User: The target is a DUF4399 domain-containing protein from Pseudomonadota, and the binder is a nanobody.

Target sequence: MFSRMNKLFIAMLWLALYAPQINAGTPAPDGVMLYIISPANGEQVNSPVTVRFGLKGMGVAPAGIEREKTGHHHLLIDVEAMPAMDKPLPSDENHRHFGGGQTEVTLDLAKGSHTLQLVLGDKDHIPFDPPILSEKITITVK

Starting nanobody: EVQLLESGGGEVQPGGSLRLSCAASGFTLSDYWMHWYRQAPGKQREWVSTISRGGSTTYASSVKGRFTISRDNAKNTLYLQMSSLRAEDTAVYYCAKNLQPTAGPGADKYWGQGTLVTVKP

Folding the sequences together gives this model.
């Protein structure tokens, strides 16, 4: 007859063995570049603004598709602190995901300065390891 | 020729701080994405932090809030300020340069020789 202490210890050890890895992202392929095609850094634009996404060295695939060397774009709008790189990216007005494999978006942005940055997500919306990021750009909405 | 020369490693107590330096020569440091990686004994090399050409910084979740990547373009030197060090931070730390200026953090890299950081129990 197993004691309650032995069952608890076994369960704790079992849970520790199955704990998710801190960095569970898909390995990033070599030779990948993620970038914003337009607008350019420092550009003055009107709202609505169309942001066009670029990717070199990988294919774009919808979320949930398991295929090597593919991912989909996430757009960070006015994000100062990067989200965690080891779990699914947030989805809200400042963290837009394009899980259909979309390569552009038209945004209604308030007048003034905004920052834009892309992050590539794997099939589960988790950044790659190491993360595949664009440069952060600043635009001014007139 | 490209050279990356890491320094500043050593022994430190838990909770302590170290500043690693990576002196770069043979290229302009700010033209490339630059990185820190580390390798603990018996483990694969793991990504620690990245600074983009534009100066944007990103960190592995295990070090975010404790480590700060920075650069001094006038000295052509990359830094890693490490604070609140833990036993699991014990590793050889490598400075890395993307081979191409247009490639992001997943690109092929040129590696330094590494500097050992040991966090005592």
């Amino acid at each position: 007859m197993f004691s309650r202490m032995n069952k608890l210890f076994i369960a704790m050890l079992w849970l520790a063995l199955y704990a998710p890895q801190i960095n569970a992202g898909t390995p990033a392929p070599d030779g990948v570049m993620l970038y914003i095609i337009s607008p350019a850094n420092g550009e003055q634009v009107n709202s609505p603004v169309t942001v066009r996404f670029g990717l070199k060295g990988m294919g774009v695939a919808p979320a949930g598709i398991e295929r090597e060397k593919t991912g989909h774009h996430h757009l960070l709008i006015d994000v100062e602190a990067m989200p965690a790189m080891d779990k699914p990216l947030p989805s809200d007005e400042n963290h837009r995901h394009f899980g259909g494999g979309q390569t552009e978006v038209t945004l209604d942005l308030a007048k003034g300065s905004h920052t834009l940055q892309l992050v590539l997500g794997d099939k589960d919306h988790i950044p790659f390891d190491p993360p595949i990021l664009s440069e952060k750009i600043t635009i001014t909405v007139k | 020729e490209v050279q990356l020369l890491e320094s500043g490693g050593g022994e430190v107590q838990p909770g302590g701080s170290l500043r690693l330096s990576c002196a770069a020569s043979g290229f302009t440091l700010s033209d490339y994405w630059m990185h820190w990686y580390r390798q603990a004994p018996g483990k694969q090399r793991e990504w620690v932090s990245t600074i983009s050409r534009g100066g944007s910084t990103t960190y592995a979740s295990s070090v975010k809030g404790r480590f700060t990547i920075s650069r001094d373009n006038a000295k052509n030197t990359l830094y890693l300020q490490m604070s609140s060090l833990r036993a699991e931070d014990t590793a050889v730390y490598y400075c890395a340069k993307n081979l191409q200026p247009t490639a992001g953090p997943g690109a092929d890299k040129y590696w330094g020789q590494g500097t050992l950081v040991t966090v005592k129990p």

Where does the nanobody sit?

Expert: It covers a loop and strand running from target Pro130 to Glu135, plus neighbouring loops around Asp30 and Met85. The structures and binding outcomes I describe are computed predictions, not measurements. Numbering is sequential along each chain, with no antibody scheme.

In the binder, Trp33 of CDR1 lies against target Leu133, Ser134 and Glu135, and framework Trp47 covers Pro130 and Pro131. CDR2 surrounds target Glu135 with hydrogen bonds and a salt bridge from binder Arg53.

User: The first trial is Asp108Lys, in the binder's CDR3. How does it fare?

Expert: It is predicted to be neutral, so the start remains the running best. Asp108 rests against target Asp30, putting two negative charges together, whereas lysine only grazes target Gly31. Removing that repulsion might be expected to help, but it brings no evident gain, and no salt bridge forms.

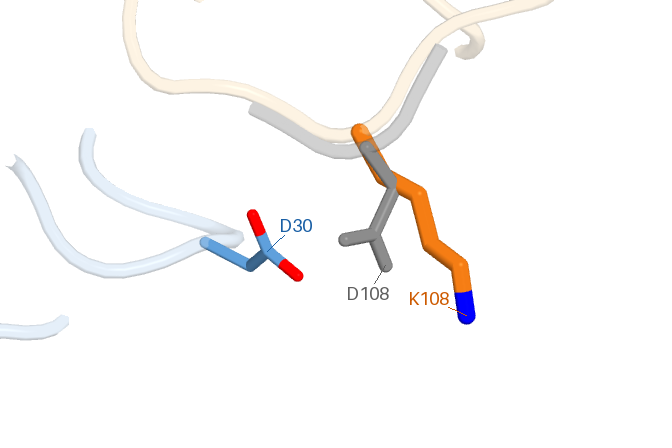
Asp108Lys beside target Asp30, with the old side chain in gray, the new one in orange and the target in blue. Only one of the repeated predictions is pictured each time, with dashes for its possible hydrogen bonds; some don't hold up in repeat predictions, and the text doesn't count them.

User: What about Gly106Arg, in the same loop?

Expert: That swap is predicted to be strongly deleterious. Glycine lightly touches target Ala28 through Gly31, as well as Pro130. With arginine, the nanobody has no reliable placement, perhaps because a long, charged side chain cannot fit so close to those loops.

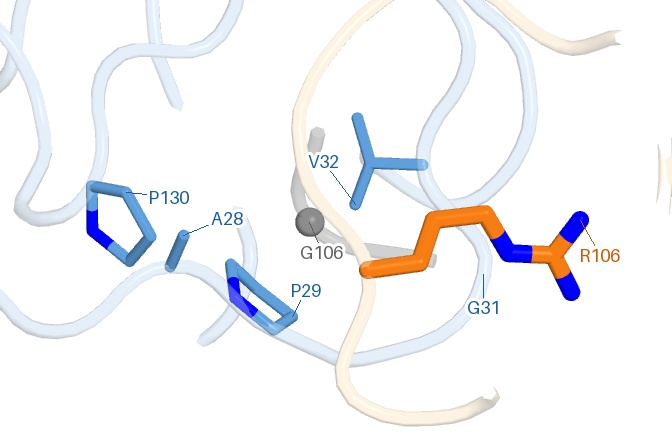
Gly106Arg with target Ala28, Pro29, Gly31, Val32 and Pro130.

User: What does Trp33Met do in CDR1?

Expert: The prediction is strongly deleterious. Tryptophan spreads its broad ring over target Leu133, Ser134 and Glu135, while the methionine variant cannot be placed with confidence. A thin, flexible side chain probably cannot replace that flat surface.

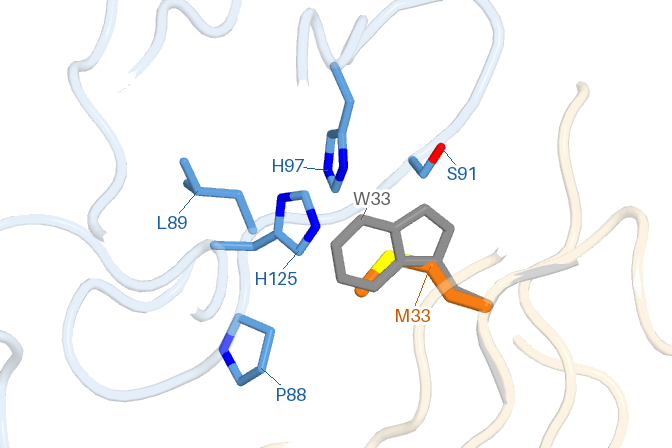
Trp33Met, with the old binder laid onto the new pose, near target Pro88, Leu89, Ser91, His97 and His125.

User: And Pro105Leu, in CDR3?

Expert: This is predicted to be beneficial, and it becomes the running best. Proline only skims target Pro130 through Leu133. Leucine nestles against Pro131 and Leu133, and its backbone hydrogen-bonds to that of Leu133.

The pose shifts, adding backbone bonds from binder Gly106 to target Gly31 and Val32, and from binder Ala107 to Val32. Binder Ser61 and Lys64 lose their hydrogen bonds to target Asp86 and Met82, respectively, and binder Asp108 moves away from target Asp30. Replacing proline frees the backbone and restores an amide hydrogen, which may let CDR3 pair with the target's main chain.

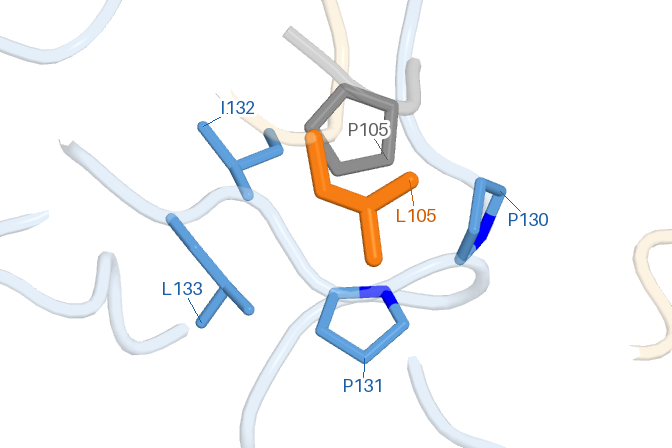
Pro105Leu with target Pro130, Pro131, Ile132 and Leu133.

User: How does Thr58Tyr, in CDR2, compare with that design?

Expert: It is predicted to be beneficial and is carried forward with Leu105. Threonine hardly reaches target Met85 and Leu133. With another shift in pose, tyrosine lies against target Met82 and Leu133 and hydrogen-bonds to Gln117. Its ring seems suited to this hydrophobic patch, with the hydroxyl reaching a polar partner alongside.

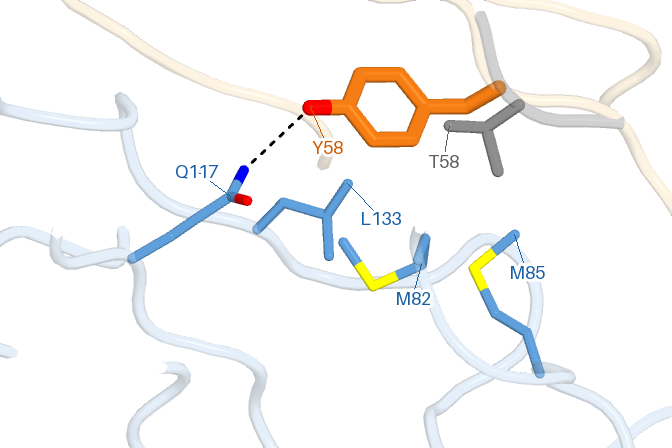
Thr58Tyr with target Met82, Met85, Gln117 and Leu133.

User: What happens with Gly54Asp/Thr102Gly, which changes CDR2 and CDR3 together?

Expert: The pair is predicted to be beneficial, and both swaps join the running best. Gly54 has no consistent contact at this stage, while aspartate brushes target Lys136. Thr102 grazes target Glu135, and glycine there lightly touches both Met33 and Glu135. Charge attraction or a more flexible CDR3 could contribute, but these faint contacts explain little, and neither swap can be credited alone.

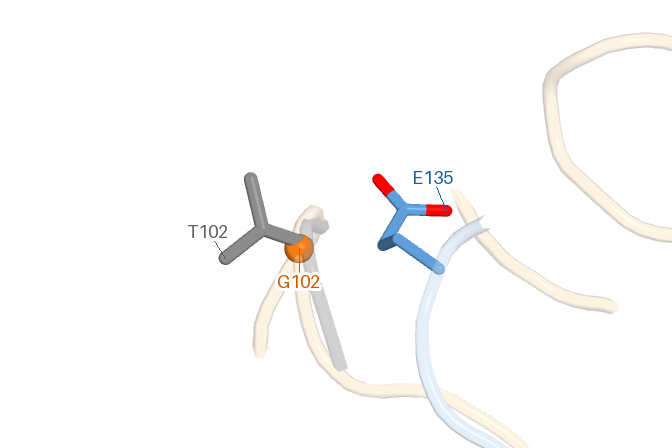
The Thr102Gly swap beside target Glu135.

User: What is the outcome for Gly104Arg, in CDR3?

Expert: It is predicted to be strongly deleterious. Glycine just touches target Leu133, whereas arginine presses against Ser134 and Glu135. Binder Ser61 and Leu105 also gain packing, on target Asp86 and Pro130 respectively. However, the backbone bonds from binder Leu105 to target Leu133 and from binder Ala107 to target Val32 disappear, as does the contact of binder Trp33 with Ser134. The added packing apparently cannot repay the disturbed backbone pairing.

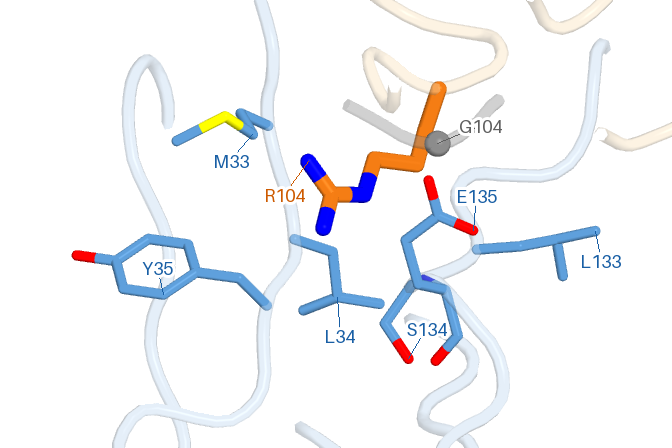
Gly104Arg with target Met33, Leu34, Tyr35, Leu133, Ser134 and Glu135.

User: And Leu105Phe, one position along?

Expert: A strongly deleterious effect is predicted. Phenylalanine spreads across target Pro130 through Leu133, more widely than leucine, but lacks leucine's backbone hydrogen bond to Leu133. The bulky ring may hold the main chain out of position.

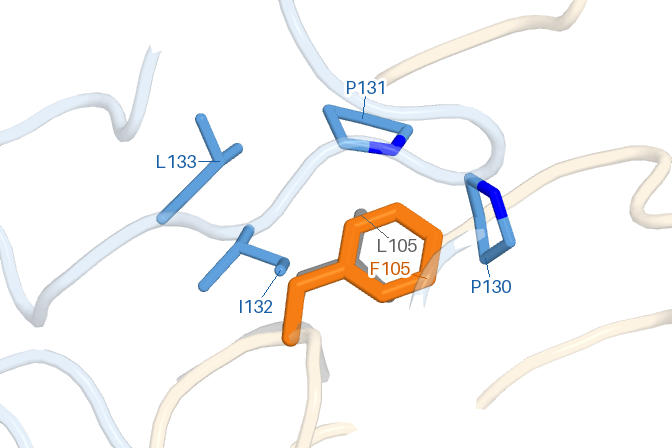
Leu105Phe with target Pro130, Pro131, Ile132 and Leu133.

User: How does Trp33Arg/Ser56Glu do, across CDR1 and CDR2?

Expert: Together they are predicted to be strongly deleterious. In the running best, Trp33 covers target Leu133 through Glu135 and hydrogen-bonds to Glu135, while Ser56 only grazes target Lys136. The variant has no trustworthy pose. Losing tryptophan is a plausible cause, given Trp33Met, but this trial does not separate the two swaps.

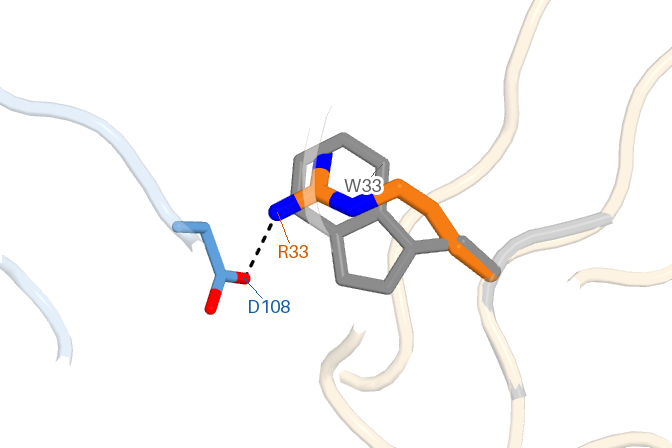
Trp33Arg, with the old binder laid onto the new pose, near the target's Asp108.

User: What about Leu105Ile, in CDR3?

Expert: Isoleucine is predicted to be deleterious. It sits against target Pro130 and Pro131, giving up both the packing and the backbone bond that leucine makes with Leu133. Binder Trp33 also loses its packing on Leu133. These isomers differ in where they branch, so shape appears to matter beyond hydrophobicity. Of the residues tried here, only leucine makes that backbone bond.

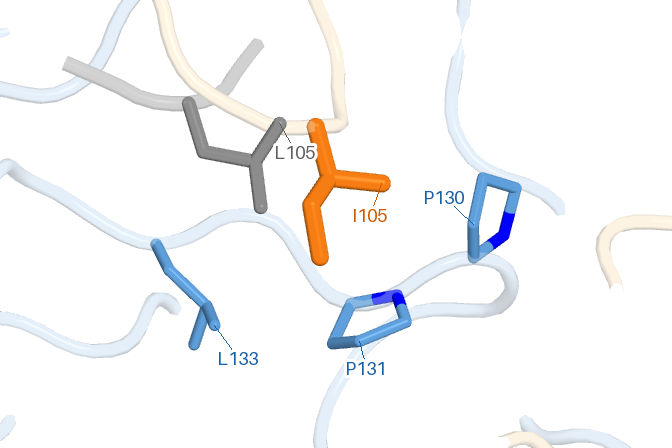
Leu105Ile with target Pro130, Pro131 and Leu133.

User: What does the neighbouring swap Gly106Val do?

Expert: The predicted effect is deleterious. Valine packs against target Val32, Pro130 and Ile132, but glycine's backbone bonds to Gly31 and Val32 are gone. Binder Leu105 and Ala107 lose their backbone bonds too, and binder Trp33 slips off target Leu133, although binder Ser61 gains contact with target Asp86. A side chain here seems to pry the loop out of alignment.

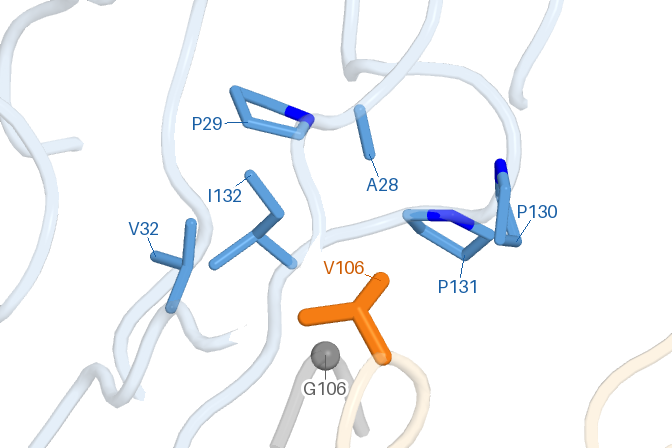
Gly106Val with target Ala28, Pro29, Val32, Pro130, Pro131 and Ile132.

User: And Gly102Ile, earlier in CDR3?

Expert: It is predicted to be deleterious. Isoleucine rests against target Met33, where glycine only brushes Met33 and Glu135, so the contacts do not explain the decline. Both isoleucine and the original threonine branch close to the backbone, and the loop may prefer a bend that glycine adopts more easily.

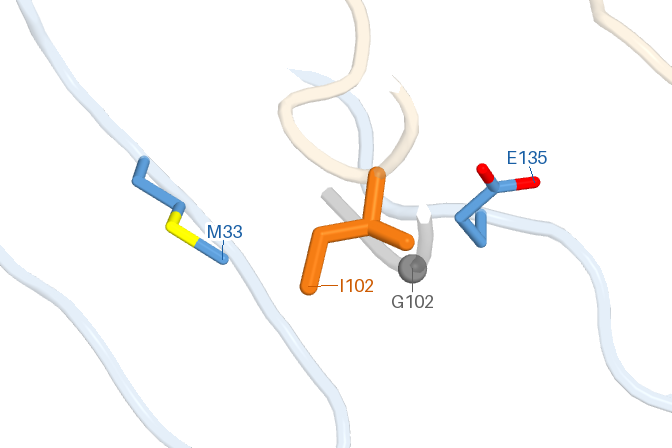
Gly102Ile with target Met33 and Glu135.

User: How does Tyr58Leu fare in CDR2?

Expert: This trial comes out deleterious in the predictions. Leucine keeps the contact with target Met82 but loses tyrosine's packing on Leu133 and its hydrogen bond to Gln117. Being shorter and without a hydroxyl, it appears to do only part of the job.

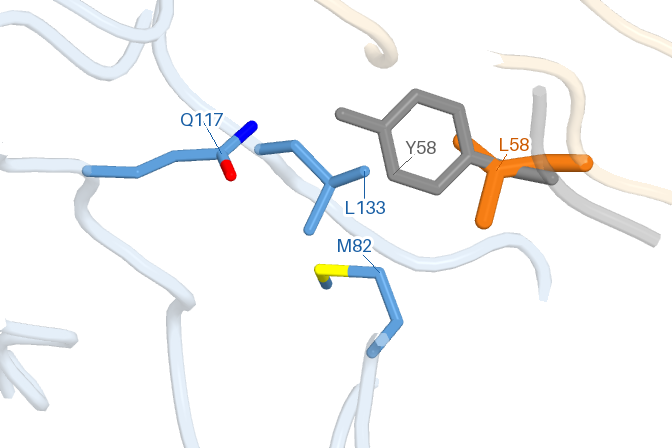
Tyr58Leu with target Met82, Gln117 and Leu133.

User: What happens with Gly104Ser, in CDR3?

Expert: Serine is predicted to be deleterious. It hydrogen-bonds to the backbone of target Leu133, which glycine merely grazes, but binder Leu105 loses its own backbone bond to that residue. Arginine at 104 costs the same bond, suggesting that even a small side chain here upsets its neighbour's pairing.

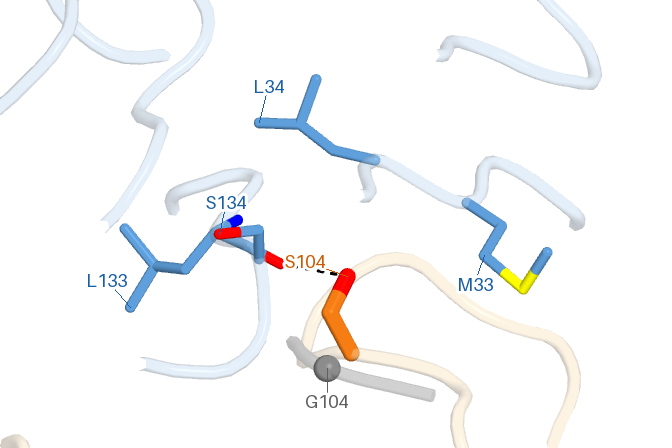
Gly104Ser with target Met33, Leu34, Leu133 and Ser134.

User: What about Gln100Pro, near the beginning of that loop?

Expert: That swap is predicted to be deleterious. Glutamine makes only a glancing contact with target Met33, and proline makes no consistent one. So small a loss hardly explains the result, though proline's rigid ring may distort CDR3.

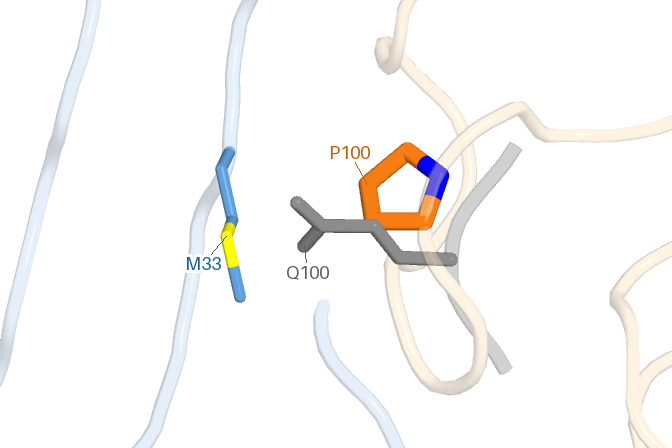
Gln100Pro beside target Met33.

User: And Tyr58Pro, in CDR2?

Expert: The prediction is strongly deleterious. Tyrosine's packing on target Met82 and Leu133 and its bond to Gln117 give way to a faint touch on Leu133. Proline loses even the Met82 contact that leucine retains and may also strain the local backbone, which would fit the larger penalty.

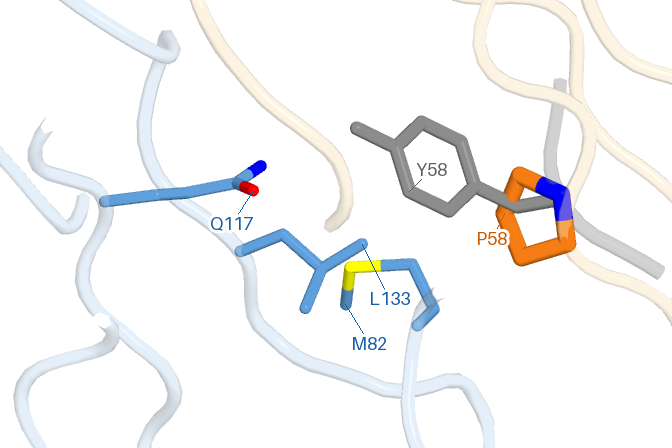
Tyr58Pro with target Met82, Gln117 and Leu133.

User: What does Gly106Arg do in the CDR3 of the present running best?

Expert: It is predicted to be strongly deleterious, as it is in the starting design. The pose shifts, and glycine's backbone pairing with target Gly31 and Val32 is replaced by a hydrogen bond from arginine to the Val32 backbone. Taken with valine's result, this suggests that position 106 has little room for a side chain.

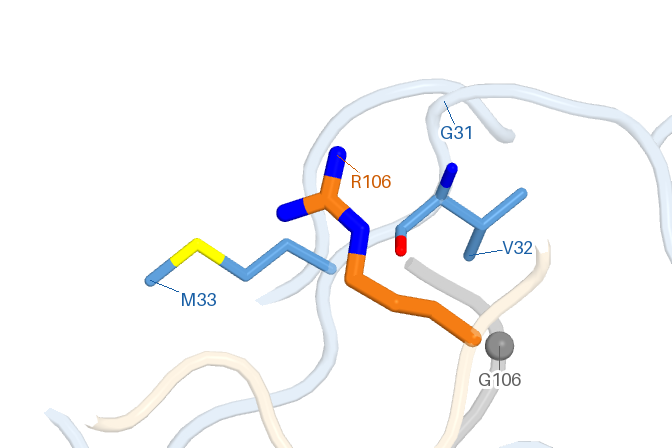
Gly106Arg, with the old binder laid onto the new pose, near target Gly31, Val32 and Met33.

User: Which design ranks highest overall?

Expert: The one carrying Gly54Asp/Thr58Tyr/Thr102Gly/Pro105Leu. Together, these swaps are predicted to be strongly beneficial relative to the start, and the interface is modelled with confidence.

Final nanobody: EVQLLESGGGEVQPGGSLRLSCAASGFTLSDYWMHWYRQAPGKQREWVSTISRDGSTYYASSVKGRFTISRDNAKNTLYLQMSSLRAEDTAVYYCAKNLQPGAGLGADKYWGQGTLVTVKP

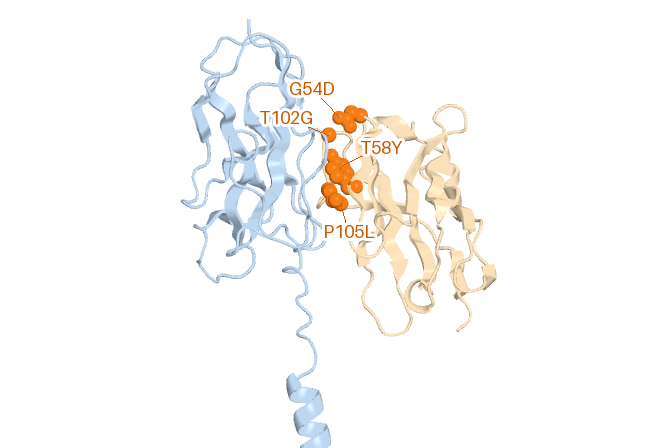
The whole final complex, with the target in pale blue, the binder in pale orange and the side chains that differ from the start as orange spheres.

User: What does this target want from a binder?

Expert: The predictions favor a CDR3 that pairs its backbone with the target's, joining binder Leu105 to target Leu133, binder Gly106 to Gly31 and Val32, and binder Ala107 to Val32. That arrangement does best with leucine at 105 and glycine at 104 and 106. Glycine is also preferred over isoleucine at 102.

Around that loop, the favored design uses aromatic side chains, with binder Trp33 across target Leu133 through Glu135, and binder Tyr58 spanning target Met82, Leu133 and Gln117. Binder Trp47 covers target Met85, Pro130 and Pro131, and binder Arg53 offers a positive charge to target Glu135, although no swap tests either position.

The predictions argue against replacing binder Trp33 or Tyr58, putting proline at 58, 100 or 105, and using phenylalanine or isoleucine at 105. They also disfavor extra bulk at 104 or 106, where new side-chain contacts come at the expense of backbone hydrogen bonds.